Q: The target is a HEAT repeat domain-containing protein from Streptomyces: MVQSHAAWEKHVRGLAEALIGPDSEPLRGHVLDFLRAGEHGLAIETLADWIGDLEDPTLVTPANRARVLDLASDFPEETRIRVRRALADPAGR

The starting binder is a nanobody: QVQLVESGGGLVQPGGSLRLSCAASGSFFSGSNHGWYRQAPGKQRELVAHILGDGRIGYADSVKGRFTISRDNAKNTVYLQMNSLKPEDTAVYYCNEWLRPGRRSGGGRGSFIDSWGQGTQVTVSS

Modelled complex:
């Protein structure tokens, strides 16, 4: 299970580096800082919050949204719930 | 519009203690996330400790058991108590306030807050 932490981290970093939009530079920096600190739950929650708070949801493809959900799948239920809620449709669900 | 001012740095002997303060002004403080970062010359900035708006706290492995983050909402101040200091703790320490939009009561989308202090030098030397 945990044998793929390096691969998991590479995927999260790749998504953070590829995402564009308002405030992307400071948010990318925080995600990378969290990854470097081993705060993987905080990193994925922050990435999901960033995506969910975009005023233009088309700035992130449906495939990338699904990938964030998949990357969160091995976390405790609390983290998975936070990630799903952050990525919920504009009504904030 | 958030202004953060760190204080409490200085020169200390190995094994000594320091308490850093980060006073916030002109801002929405309640519900914000706070973190202490440090950066030594020629190295990347690293997250040392954080306290989230929902109360979750975390530490870098290198400081666990030695450093304690706390927050006093009445004073709009975040603290870092640093005990058992080592030469490798030498760095400029920065505080950071960040707030994800939409997690604030009534917050708007796209209103990410990310504010940094000027830094305070901590030097641990015999």

How does it sit?

A: All structures and binding outcomes here are computed predictions, not assay measurements. Numbering runs sequentially along each chain, without an antibody scheme. The binder's framework residues Y37, R45 and L47 meet the target helix bearing H30, D33 and F34. Its CDR2 loop faces target E39, L42 and E45, while CDR3 stretches from target D23 to E55.

Q: Trial 1 combines D to S at position 54, Y to R at position 59 and R to H at position 109. How does binding shift, if at all?

A: Predicted binding shifts downward, so the start remains the baseline. The binder gains a backbone hydrogen bond from R59 to target E39, but loses position 54's salt bridge to target R82 and position 109's contact with target E55. The pose also moves, and no single substitution can be blamed.

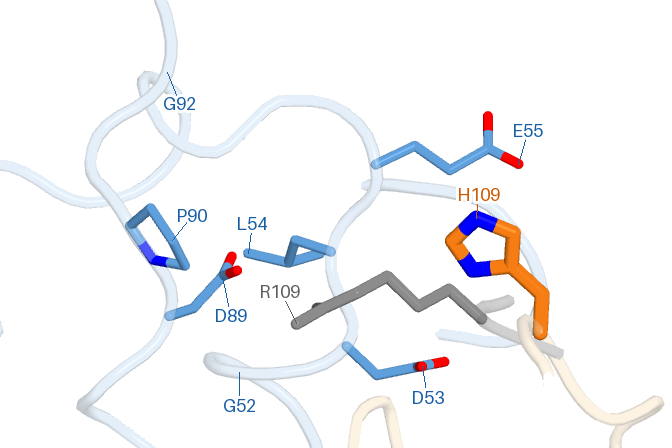
R to H at position 109, old side chain gray and new orange, with target residues including D53 and E55 in blue. In every panel, a dashed line is a polar contact in that particular model; the text follows the consensus of the predictions, so the two can differ.

Q: Would trial 2, R to P at position 109, be a step backward?

A: More like standing still, by the prediction, so it isn't kept. Proline still rests against target E55, though the binder's R100 and R103 lose their salt bridges to target D49.

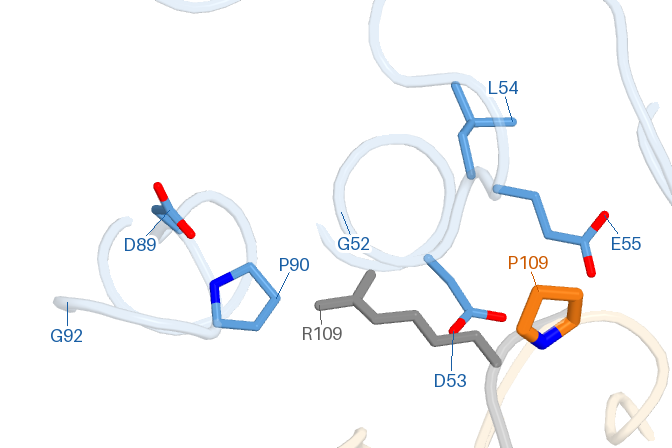
R to P at position 109, with target D53, E55 and P90.

Q: Trial 3 makes P to L at position 101, G to P at position 102 and R to K at position 103. Which way does affinity go?

A: Upward, as modelled, and this becomes the baseline. Position 103 trades its salt bridge with target D49 for hydrogen bonds to the target backbone at G52 and L54. Binder R100 gains a salt bridge to target D53, while L101 and D54 lose their contacts. A better-seated CDR3 may explain the gain, but the credit belongs to the set.

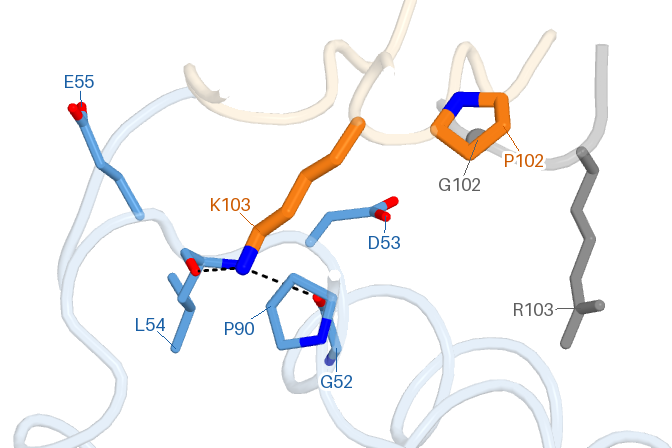
R to K at position 103 and G to P at position 102, with target G52, D53 and L54 and the old binder overlaid on the new pose.

Q: How would binding shift in trial 4, with K to Y at position 103?

A: It is predicted to weaken. Tyrosine loses lysine's hydrogen bonds to the target backbone, and binder G110 loses a backbone bond to target D53. A rigid ring probably cannot reach in as a flexible, amine-tipped chain does.

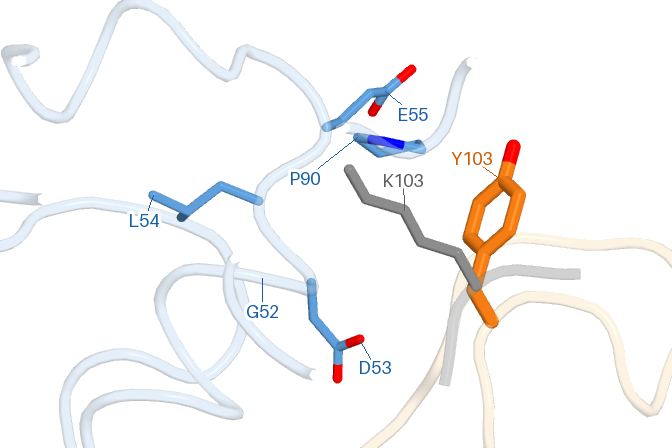
K to Y at position 103, with target G52, D53 and L54.

Q: Does binding shift in trial 5, with R to P at position 109 on this baseline?

A: It doesn't appreciably in the model, so arginine stays. Proline keeps contact with target E55 while giving up target P22 and a salt bridge to target D23, suggesting those two add little.

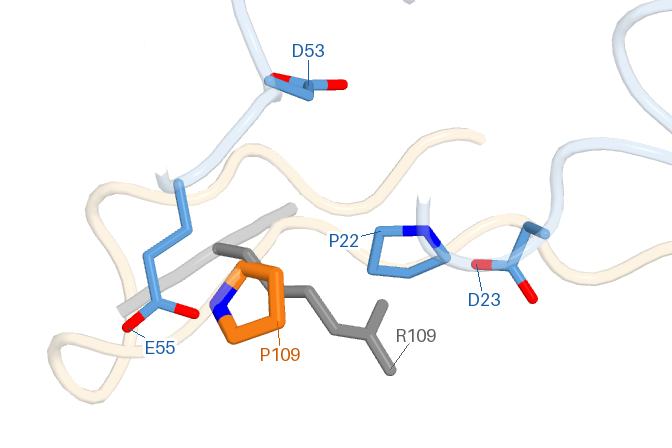
R to P at position 109, with target P22, D23 and E55.

Q: Is trial 6, R to N at position 100, a step backward?

A: Yes, predicted binding worsens. Arginine forms salt bridges with the target's D49 and D53, whereas the shorter, neutral asparagine only hydrogen-bonds to D53. This acidic pair appears to favor a positive charge.

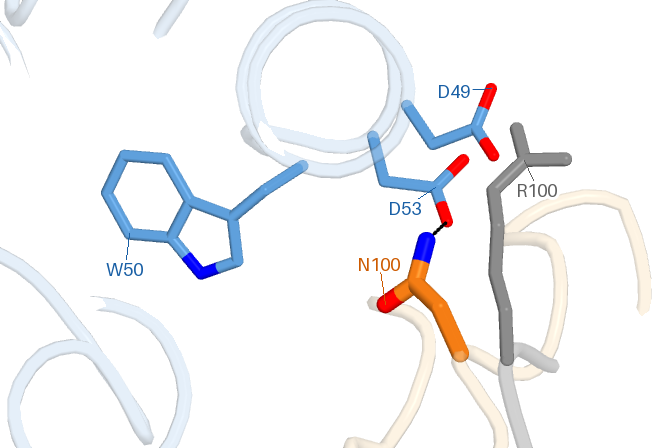
R to N at position 100, with target D49, W50 and D53.

Q: Predict the direction for trial 7, K to N at position 103.

A: Downward; affinity is expected to drop. Asparagine only grazes target D53 and seems too short to bond with the target backbone at G52 and L54. Binder G110 also loses its backbone bond.

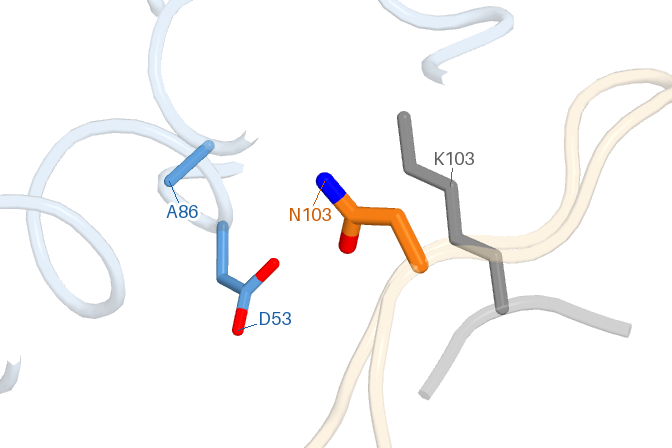
K to N at position 103, with target D53 and A86 and the old binder overlaid on the new pose.

Q: What if the binder takes on R to H at position 56 in trial 8?

A: Modelled binding weakens sharply. The salt bridge to target E45 disappears, presumably because histidine is shorter and mostly uncharged. Removing a positive charge near target R82 evidently doesn't compensate.

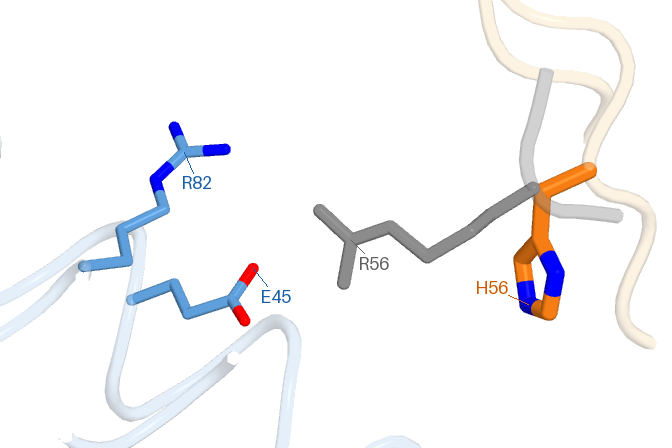
R to H at position 56, with target E45 and R82.

Q: How does binding respond in trial 9 to G to H at position 110?

A: It shifts downward in the prediction. Histidine leans against target D53 in place of glycine's backbone hydrogen bond, and binder K103 loses its bonds to the target backbone. The added bulk may displace the loop.

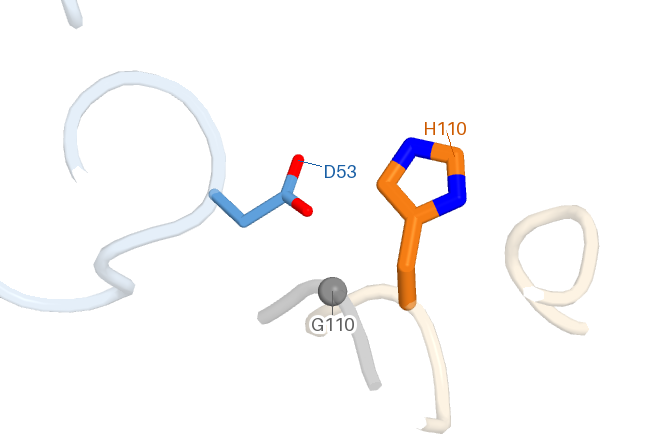
G to H at position 110, with target D53.

Q: Would S to R at position 111, trial 10, set the binder back?

A: No, it is a predicted step forward and the new baseline. Both residues merely brush target D23, though binder K103 gains a backbone hydrogen bond to target D53. Extra positive charge may suit this acidic surface, but direct contacts don't explain the gain.

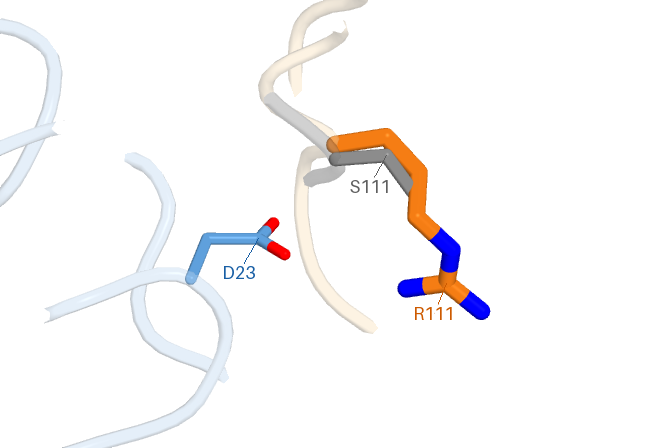
S to R at position 111, with target D23.

Q: Which direction does affinity take in trial 11, F to Y at position 112?

A: Neither; computed affinity is about unchanged, and phenylalanine stays. Both rings lie against the target's D23, P26, L27 and H30, so the hydroxyl seems to add little.

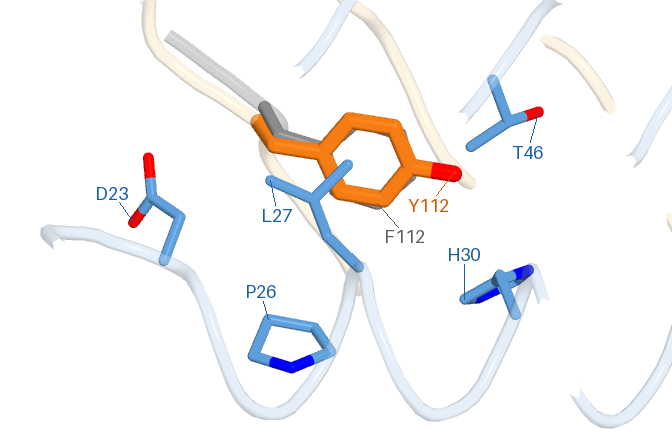
F to Y at position 112, with target D23, P26, L27 and H30.

Q: How would binding change with trial 12, L to S at position 52?

A: It is expected to weaken greatly. Small, polar serine abandons the hydrophobic contact with target L42. Covering that leucine apparently matters more than the contacts gained elsewhere, including a salt bridge from binder D54 to target R82.

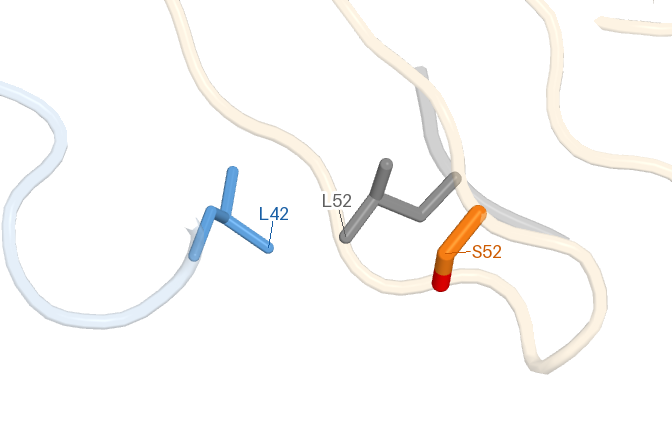
L to S at position 52, with target L42.

Q: Trial 13 is P to G at position 102. Is there a shift?

A: Predicted binding shifts downward. Proline hardly meets the target, yet without it binder G110 and F112 lose backbone hydrogen bonds to target D53 and D23, respectively. This reversal isolates one part of trial 3 and suggests that proline's rigidity holds the loop in shape.

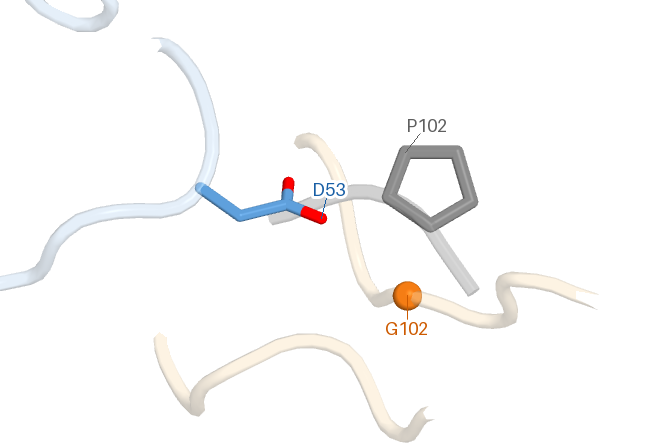
P to G at position 102, with target D53.

Q: Trial 14 combines K to Q at position 103, R to V at position 109 and F to M at position 112. Is that a step backward?

A: Yes, a large one in the model. Glutamine loses the bond to target L54, valine makes no lasting contact, and methionine misses target P26 and H30, which the ring covers. Their shares of the loss can't be separated.

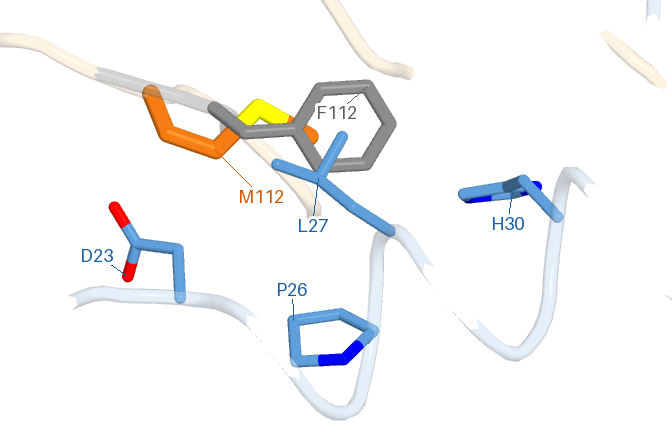
F to M at position 112, with target D23, P26, L27 and H30.

Q: Where does affinity head in trial 15, G to Y at position 108?

A: Steeply downward, by the prediction. Glycine only skims target E55, and tyrosine finds no stable partner, while binder K103 loses its hydrogen bonds to target D53 and L54. The loop may need glycine's small size or backbone freedom.

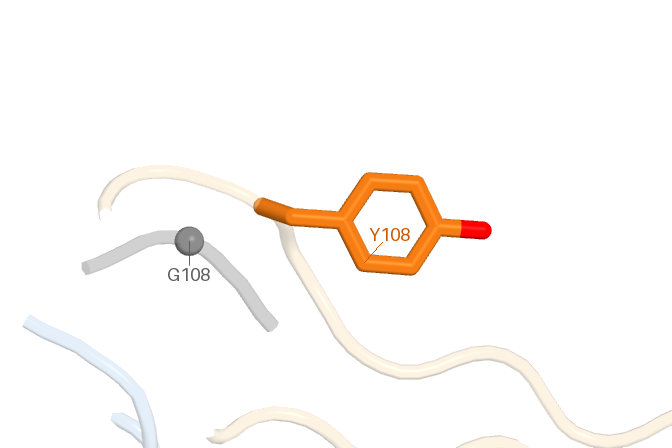
G to Y at position 108, with the old binder overlaid on the new pose and no target residue near enough to draw.

Q: How would binding shift in trial 16, with G to S at position 58, S to P at position 105 and F to Y at position 112?

A: Computed binding weakens greatly. Serine meets target E39, proline stays clear of the target, and tyrosine trades target P26 and H30 for D53. Since tyrosine alone is neutral, the other substitutions or the combination are probably responsible.

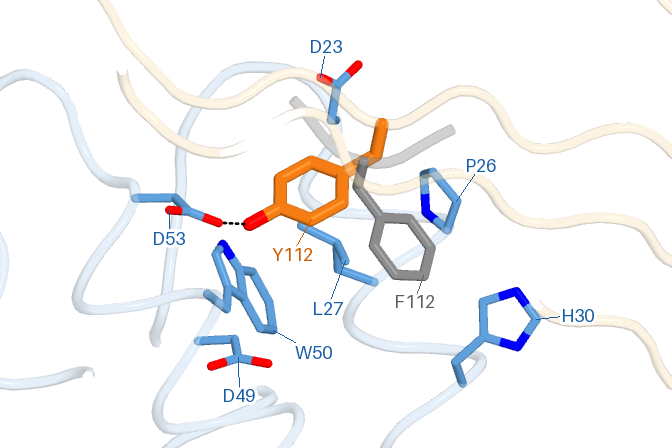
F to Y at position 112, with target P26, H30 and D53.

Q: Does trial 17, R to Y at position 109, move binding?

A: Predicted binding stays about level, and the baseline stands. Tyrosine keeps contact with target P22 and E55, while binder R111 takes over the salt bridge to target D23, perhaps offsetting its loss.

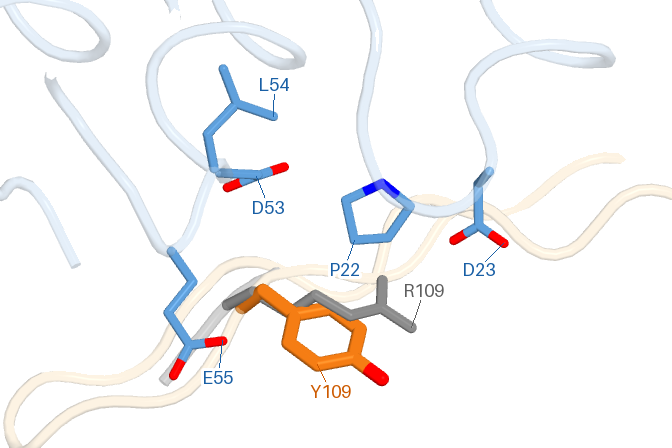
R to Y at position 109, with target P22, D23 and E55.

Q: Trial 18 makes G to I at position 31, R to G at position 100 and K to R at position 103. Would that be a step backward?

A: Yes, modelled binding is far worse. Glycine forfeits the salt bridges to target D49 and D53, position 103 keeps only its bond to target L54, and position 31 stays off the interface. The lost charge is a plausible cause, given trial 6, but isn't isolated here.

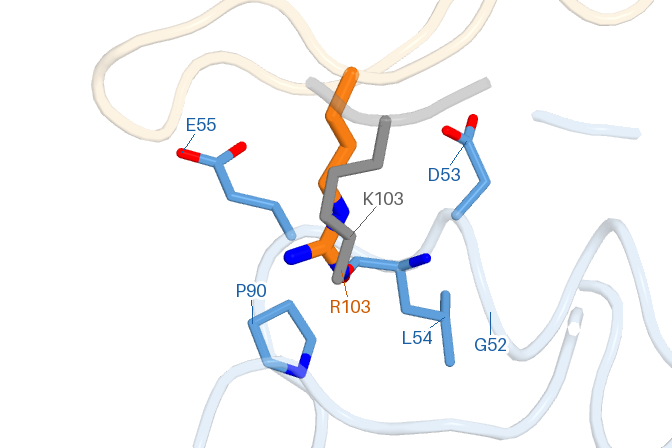
K to R at position 103, with target G52, D53 and L54.

Q: Which design is best overall?

A: The baseline from trial 10, carrying L101, P102, K103 and R111. It is predicted to bind far better than the start, with moderate confidence in its interface: QVQLVESGGGLVQPGGSLRLSCAASGSFFSGSNHGWYRQAPGKQRELVAHILGDGRIGYADSVKGRFTISRDNAKNTVYLQMNSLKPEDTAVYYCNEWLRLPKRSGGGRGRFIDSWGQGTQVTVSS

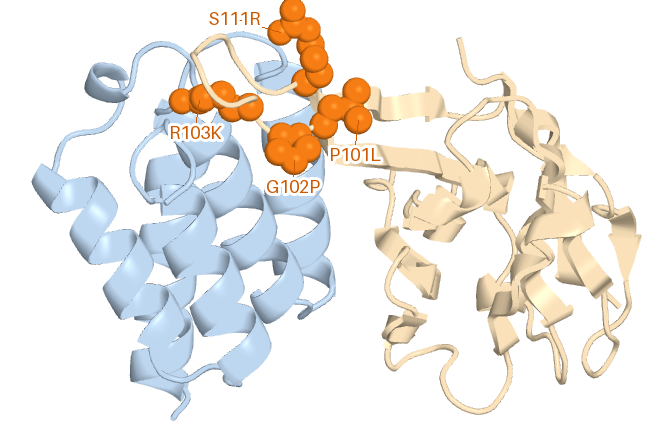
The whole final complex, target pale blue and binder pale orange, with side chains that differ from the start as orange spheres.

Q: What does this target want from a binder?

A: The predictions favor long, positive side chains along its acidic face: binder R56 at target E45, R100 at target D49 and D53, and K103 at the target backbone around L54. They also favor hydrophobic cover, with binder L52 on target L42 and probably an aromatic ring at position 112 against target P26 and H30. The binder's framework contacts and W98 cover the helix around target F34, but go untested.

Within CDR3, the predictions prefer proline at 102, arginine at 111 and glycine at 108 and 110, while 109 tolerates proline or tyrosine. They argue against shortening or neutralizing the charged anchors, making position 52 small and polar, or crowding those glycine positions with rings.